Designing an antibody Fv against a BrnT family toxin

The target is a bacterial toxin of the BrnT family, or possibly one domain of it. The binding site takes in a short helix, the loop that follows it, and neighboring strands and loops, mixing hydrophobic patches with acidic side chains.

Target sequence: MSVPTTPEFEWDATKARENLKKHGVAFEEALTVFADPLARIFDDPDHSENEQRELIVGHSAQQRLLVVSFTERQPRTRIISAREATTLERRDYEENGPKTTA

Starting design: VH: EVQLVQSGAEVKKPGESLKISCKGSGYDFELFFIGWVRQMPGKGLEWMGIIIPVRDDTRYSPSFQGQVTISADKSISTAYLQWSSLKASDTAMYYCAREEVVYKSRRFWGQGTLVTVSS VL: DIQMTQSPSSLSASVGDRVTITCRASQSVDRYLNWYQQKPGKAPKLLIYAISRPWSGVPSRFSGSGSGTDFTLTISSLQPEDFATYYCQQGYKGPLTFGQGTKVEVK

Modelled complex:
């Protein structure tokens, strides 16, 4: 499966399409969270492989608070999934530092 | 290949204005942060501030707020650091660096611009 | 502001020595702790980010450890090219701050 080409980001095209259908978030929007200076990074509790997965929580260029799962594949960042933050996650983000989804 | 290329060394007098530049290449310039770091002669590194080109957003260290202007021209992939009135205490090496959101590391640095301000 | 204090400010070492540099933050910086190497007249280079993750191309003799407020950069066997100044940097809270530096000199 072709990985979309950007200099800094990569992803599985099938997962990107599935993510858009399921969550209403294109990975092209998700990568803009990495331009949010207030974004916060957390361990992703859902990883089950040898690879360290992390979450970044921040606002996209479209002004949505997103939760984006990623891993470092130096020199690129691989986007795994992306969705809007839940109401609870938004509250935690705004009050005391975001936590992973509950 | 990501590269940041800075403008050349400057020798100025107190009270003069100055604008130095940092041109990025090899990546999508507007999606990444460009930060400026000062190093006074024989001293350590000081974060001055950043610009986020895609959001047209600039953030300053309190020590540099009002002392300098950070800006960018996305059409030519260039960030700027600017003084309206230089002081002798502005004599330093100035680096631009791409600041990564991932743990706020600085993976790519310009070569530095030496600014000398003397009467 | 979060202050970063390195220890020692300088040290003398020989090729082959194990070198340890410490960095203390005035408050927790979570995992937002990065290390840089700088040689005279050159820009800094990233060595370690997120406490312990080596950046691309960094030799395995460089390692980082620590948590919260106390962090360590270790060079397991010093090489001639490792004589330089080392800086820690926190990225947790603005303004982002560097330690004052640790100069590693030839003995």

All structures here are predicted, and the binding outcomes are computed from them rather than measured. HC and LC mark the antibody's heavy and light chains, each numbered sequentially rather than by an antibody scheme. Each variant is made from, and compared with, the best design so far, called the baseline.

1. What does HC K104R do in CDR-H3, where the lysine hydrogen-bonds to the backbone of target P37? Result: The variant is a far better predicted binder and becomes the baseline. The arginine only grazes P37, so its own contacts do not explain the gain. HC R55 adds contacts with target T32 and A35, and HC V102 shifts from target I41 to F70, suggesting that the wider interface settles differently.

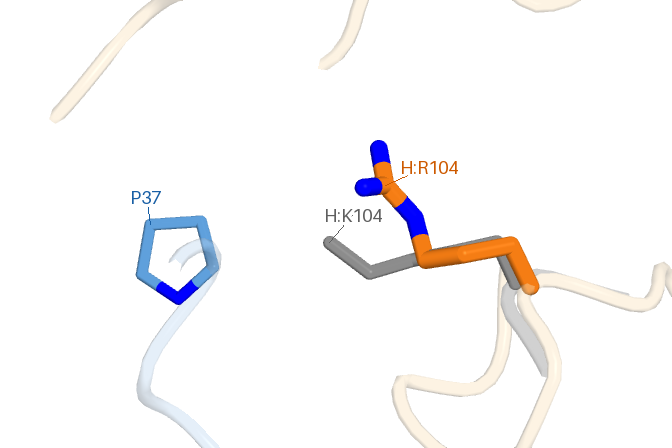
HC K104R near target P37, with the old side chain in gray, the new one in orange and the target in blue. Throughout, dashed lines are the polar contacts of just the one model drawn; only those that persist from model to model count as bonds in the text.

2. LC D30 has no stable target contact, while the backbone of LC P54 hydrogen-bonds to target Q74. How does LC D30L + LC P54F fare? Result: It ranks far lower and is dropped. The complex cannot be modelled reliably. Losing proline's rigidity may unsettle CDR-L2, but either replacement could be responsible.

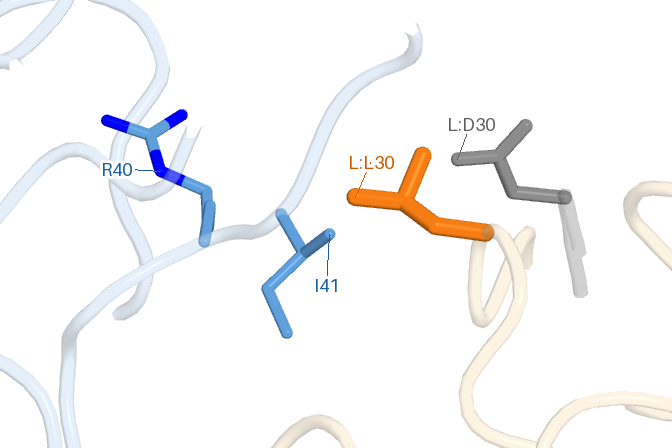
LC D30L with target R40 and I41.

3. In CDR-H2, HC R55 hydrogen-bonds to the backbones of target T32, A35 and H59 and rests against A35 and D36. What follows from HC R55T? Result: The replacement is predicted to destabilize the complex greatly and is not kept. Threonine makes no lasting target contact, probably because it is too short to reach the backbone groups that arginine bridges.

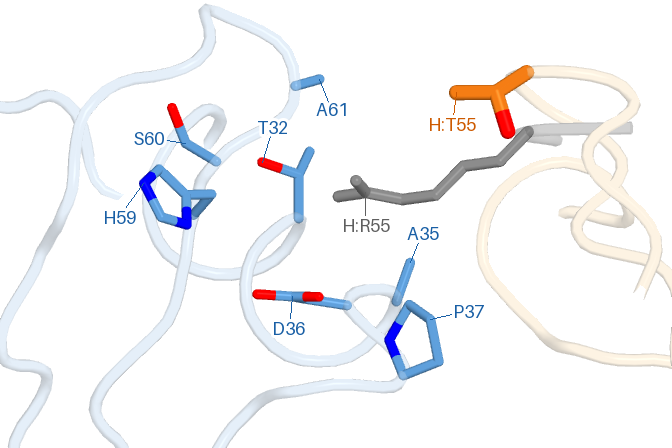
HC R55T with target T32, A35, D36, H59 and their neighbors.

4. HC V102 in CDR-H3 lies against target F34 and F70. What is the effect of HC V102I? Result: This variant ranks higher and is carried forward. Isoleucine keeps both contacts and adds target I41 and E72. Its extra carbon seems to fill this largely hydrophobic patch more fully, even as LC R31 loses its salt bridge to target D43.

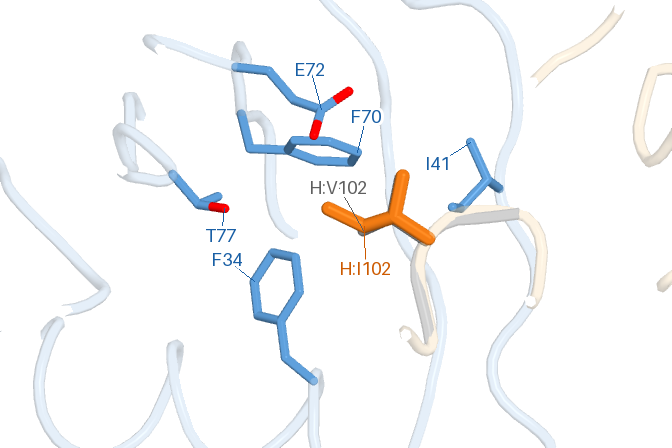
HC V102I among target F34, I41, F70, E72 and T77.

5. How does HC R55F compare, replacing the arginine that bonds to the backbones of target T32, A35 and H59? Result: It is a far poorer predicted binder, so arginine stays. Phenylalanine touches target A35 but forms none of those hydrogen bonds. Together with the threonine variant, this suggests that the position needs both reach and hydrogen-bond donors.

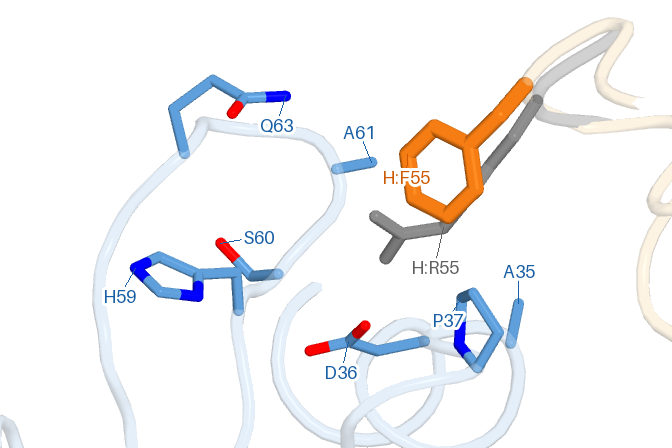
HC R55F with target A35, D36, H59 and nearby residues.

6. LC K93 in CDR-L3 only brushes target K99. What happens with LC K93W? Result: The ranking is about the same, and the baseline stands. Tryptophan leans on target P98, while LC R53 loses a hydrogen bond to target Q52. Packing at this edge of the site may be worth little, or the changes may cancel.

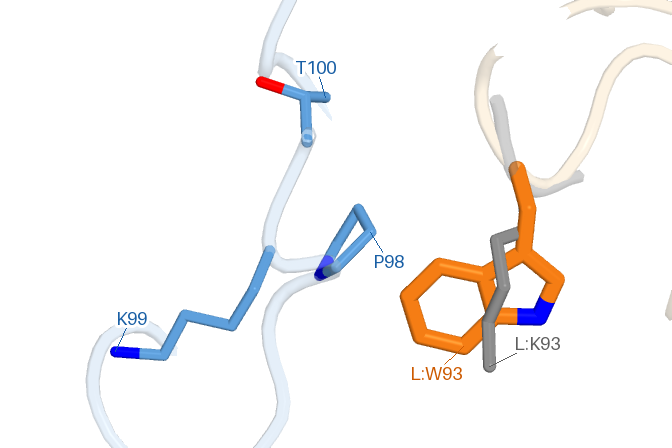
LC K93W beside target P98, K99 and T100.

7. What comes of HC R98Y, at a CDR-H3 arginine that forms a salt bridge with target E8? Result: The variant ranks far lower and is discarded. No dependable binding arrangement emerges, leaving the cause uncertain. Tyrosine removes the charge, but its ring might also distort the base of the loop.

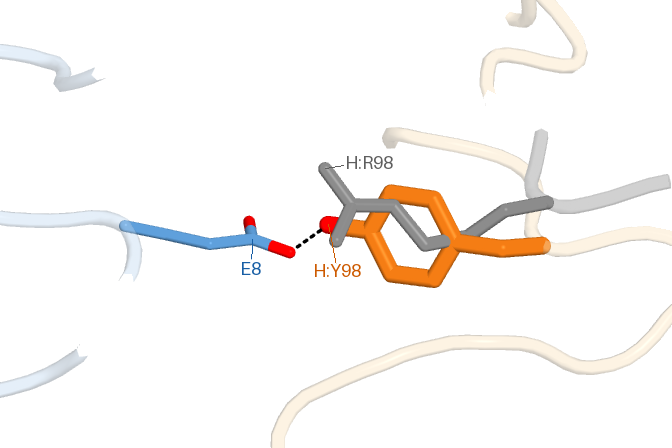
HC R98Y with target E8.

8. HC R59 in CDR-H2 rests on target P37. How does HC R59W fare? Result: Predicted binding is essentially unchanged, and the replacement is not adopted. Tryptophan keeps the P37 contact and adds target T100 and T101. These lie in the target's C-terminal tail, which may be too mobile to reward extra packing.

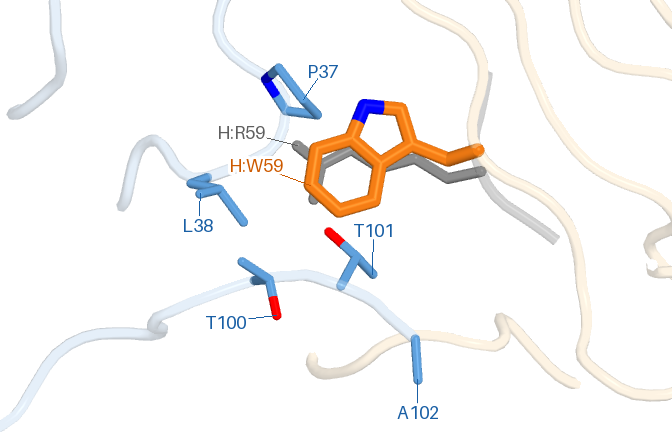
HC R59W with target P37, L38, T100, T101 and A102.

9. What does HC F32Y do in CDR-H1, where the phenylalanine lies against target E8? Result: It is predicted to destabilize the complex, so phenylalanine remains. Tyrosine still touches E8, and LC D30 gains a salt bridge to target R40, so the contacts do not explain the decline. The added hydroxyl may be partly buried without a partner.

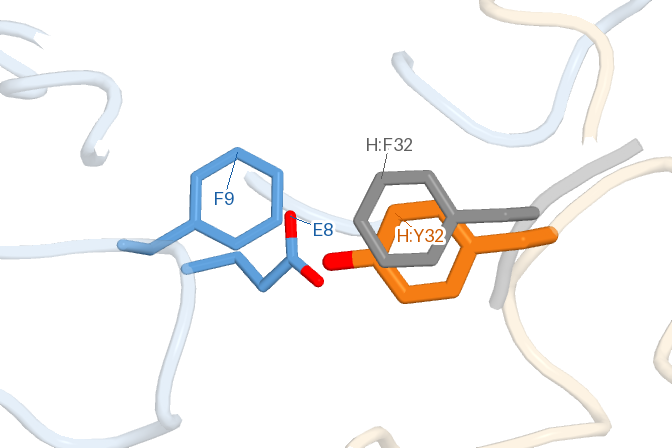
HC F32Y beside target E8 and F9.

10. LC W55 in CDR-L2 sits against target Q74. What follows from LC W55T? Result: The variant is a poorer predicted binder and is set aside. Threonine scarcely reaches Q74. HC R107 gains a hydrogen bond to that residue, but this apparently cannot make up for the broad surface of the indole ring.

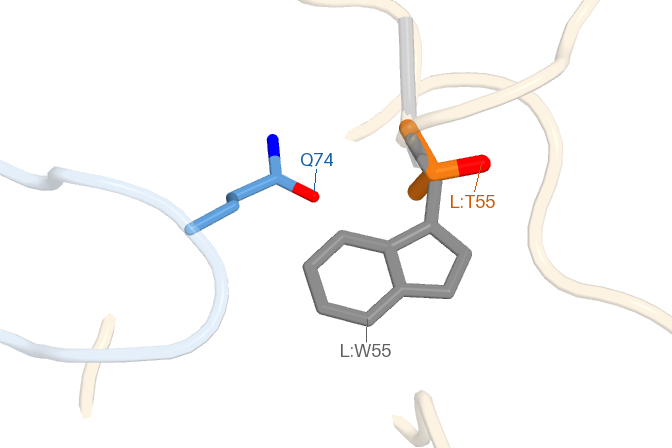
LC W55T with target Q74.

11. HC Y27 lightly touches target E8, as HC I50 does target P37. How does HC Y27F + HC I50A compare? Result: It ranks lower, and neither replacement is kept. HC F27 lies against E8, but HC A50 has no regular target contact. HC F33 also loses target A35, and HC I52 loses P37. The smaller alanine may leave these neighbors unsupported, though the two replacements cannot be separated.

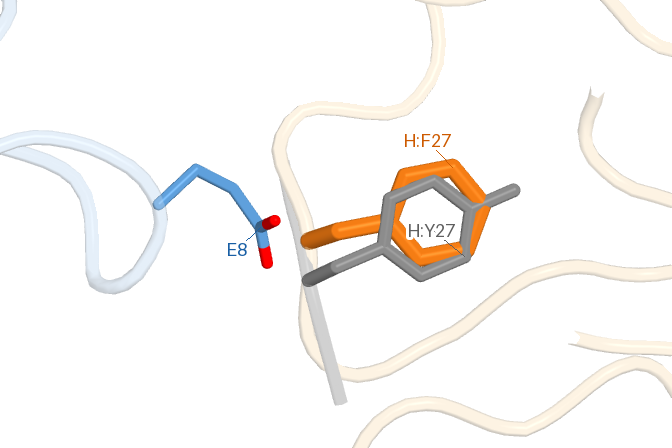
HC Y27F with target E8.

12. HC L31 skims target L31, F34 and A35, while the framework residue LC Y49 hydrogen-bonds to target E72 and Q74 and leans on E72. What is the effect of HC L31M + LC Y49F? Result: The pair is predicted to destabilize the complex greatly and is dropped. HC M31 meets target T32, while LC F49 retains only a faint contact with Q74. Losing the tyrosine's hydrogen bonds is a plausible cause, but the methionine may contribute.

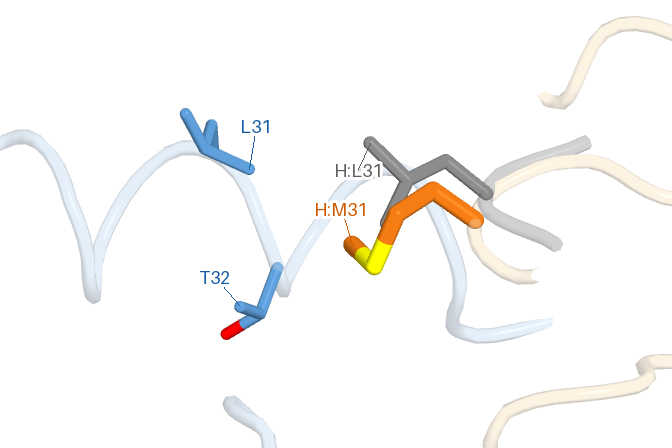
HC L31M beside target L31 and T32.

13. What happens with HC I102Y, where isoleucine contacts target F34, I41, F70 and E72? Result: This is a far poorer predicted binder, and isoleucine stays. Tyrosine keeps F70 and E72 and hydrogen-bonds to target T77, but gives up F34 and I41. Next door, HC V101 loses target I56. The patch seems to have room for a little more than valine, but not for a long, polar-tipped ring.

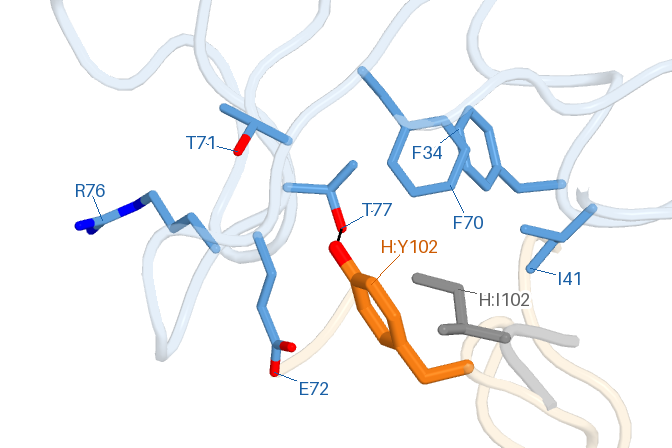
HC I102Y among target F34, I41, F70, E72, T77 and their neighbors.

14. HC F33 in CDR-H1 covers target A35 and P37, and LC Y92 in CDR-L3 contacts target P98. How does HC F33Y + LC Y92F fare? Result: It ranks far lower, leaving the baseline in place. The modelled complex is too uncertain for its contacts to be read. One hydroxyl is added and another removed, and either change could disturb the fit.

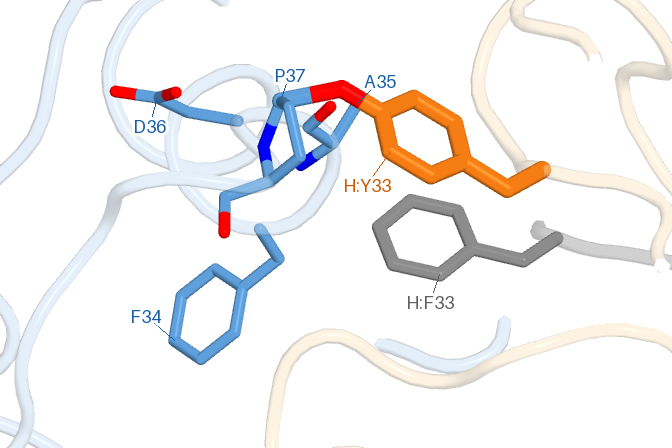
HC F33Y with target F34, A35, D36 and P37.

15. HC L31 grazes target L31, F34 and A35, and LC Y32 in CDR-L1 hydrogen-bonds to the backbone of target I41. What does HC L31P + LC Y32V do? Result: A large destabilization is predicted, and both replacements are discarded. HC P31 still brushes F34 and A35, while LC V32 loses touch with the target. The missing hydrogen bond may matter, and proline could also strain CDR-H1.

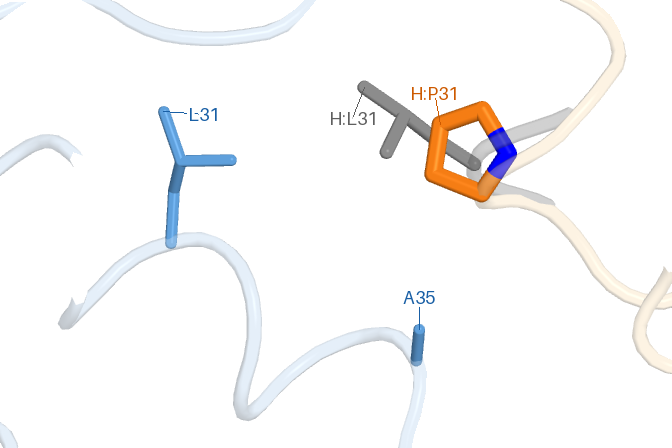
HC L31P beside target L31 and A35.

16. What comes of HC R59Y, at the arginine resting on target P37? Result: The variant ranks about level with the baseline, which is retained. Tyrosine contacts target P37 and A102. Arginine, tryptophan and tyrosine all cover P37 and perform alike, so the charge here is probably dispensable.

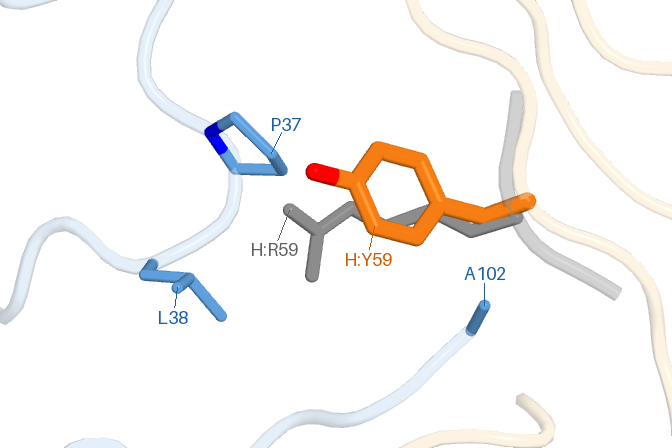
HC R59Y with target P37, L38 and A102.

17. HC D28 in CDR-H1 makes no consistent target contact, and HC V54 in CDR-H2 just reaches target A35. How does HC D28S + HC V54L compare? Result: It is a better predicted binder and becomes the baseline. HC S28 hydrogen-bonds to target E8 through both backbone and side chain, and HC L54 lies against target T32. HC L31 gains target T6, while HC R98 loses its salt bridge to E8. Removing a negative charge near E8 and lengthening a hydrophobic side chain could both help, but their shares are unknown.

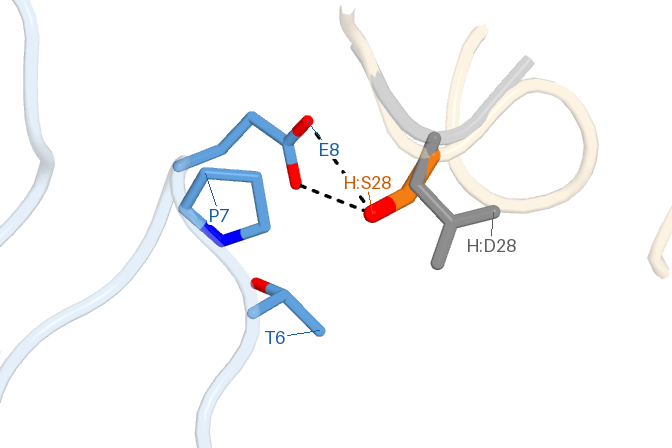
HC D28S with target T6, P7 and E8.

18. What is the effect of HC F33M, where the ring covers target A35 and P37? Result: Predicted stability hardly changes, and phenylalanine is kept. Methionine holds P37 but loses A35. Elsewhere, HC Y27, I50 and L54 gain packing against target E8, P37 and A61, respectively, which may offset that loss.

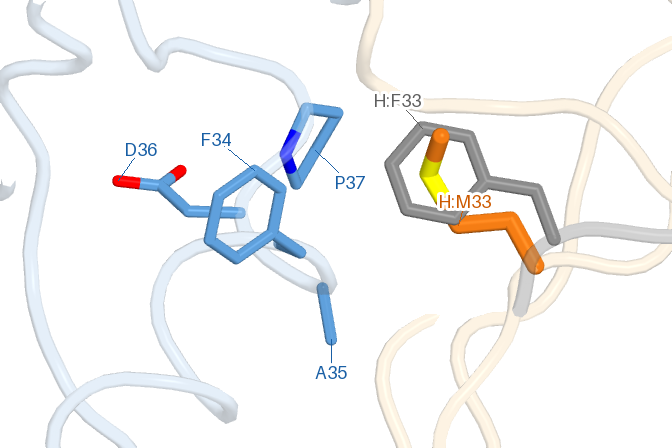
HC F33M with target F34, A35, D36 and P37.

The best design overall carries HC D28S + HC V54L + HC V102I + HC K104R, with the light chain unchanged. It is a far better predicted binder than the starting design, and its interface is modelled with confidence.

Final design: VH: EVQLVQSGAEVKKPGESLKISCKGSGYSFELFFIGWVRQMPGKGLEWMGIIIPLRDDTRYSPSFQGQVTISADKSISTAYLQWSSLKASDTAMYYCAREEVIYRSRRFWGQGTLVTVSS VL: DIQMTQSPSSLSASVGDRVTITCRASQSVDRYLNWYQQKPGKAPKLLIYAISRPWSGVPSRFSGSGSGTDFTLTISSLQPEDFATYYCQQGYKGPLTFGQGTKVEVK

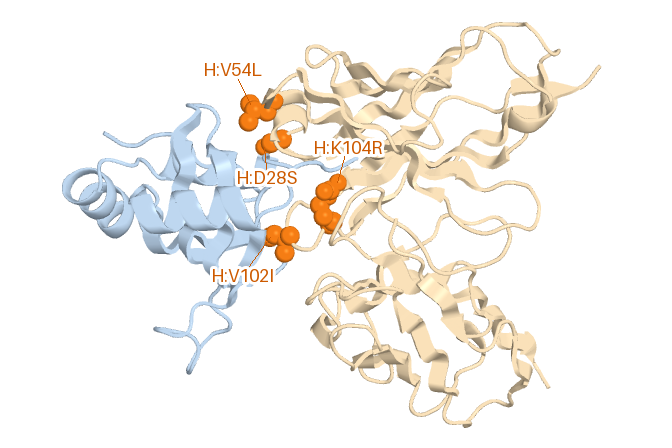
The whole final complex, with the target in pale blue, the binder in pale orange and the side chains that differ from the start as orange spheres.

Against this target, the predictions favor a hydrophobic center surrounded by well-placed polar contacts. HC 102 does best with isoleucine, ahead of valine and far ahead of tyrosine, on the patch formed by target F34, I41 and F70. HC 55 favors arginine, which reaches the backbones of target T32, A35 and H59. HC 104, near target P37, strongly favors arginine over lysine, for reasons its contacts leave unclear.

Around target E8, the favored residues are phenylalanine at HC 32 and serine at HC 28, the latter tested only alongside leucine at HC 54. Arginine is also favored at HC 98, perhaps for a structural role, since the best design lacks its salt bridge. On the light chain, the predictions favor the broad ring of LC W55 against target Q74. The hydrogen-bonding tyrosines LC Y32 and Y49, along with LC P54, also look worth keeping, although that evidence comes from paired replacements.

The predictions argue against removing the hydrogen-bond donors at HC 55, shrinking LC 55, or placing tyrosine at HC 32, 98 or 102. They tolerate methionine at HC 33, tryptophan or tyrosine at HC 59, and tryptophan at LC 93, but added contact with the target's tail brings no clear predicted gain.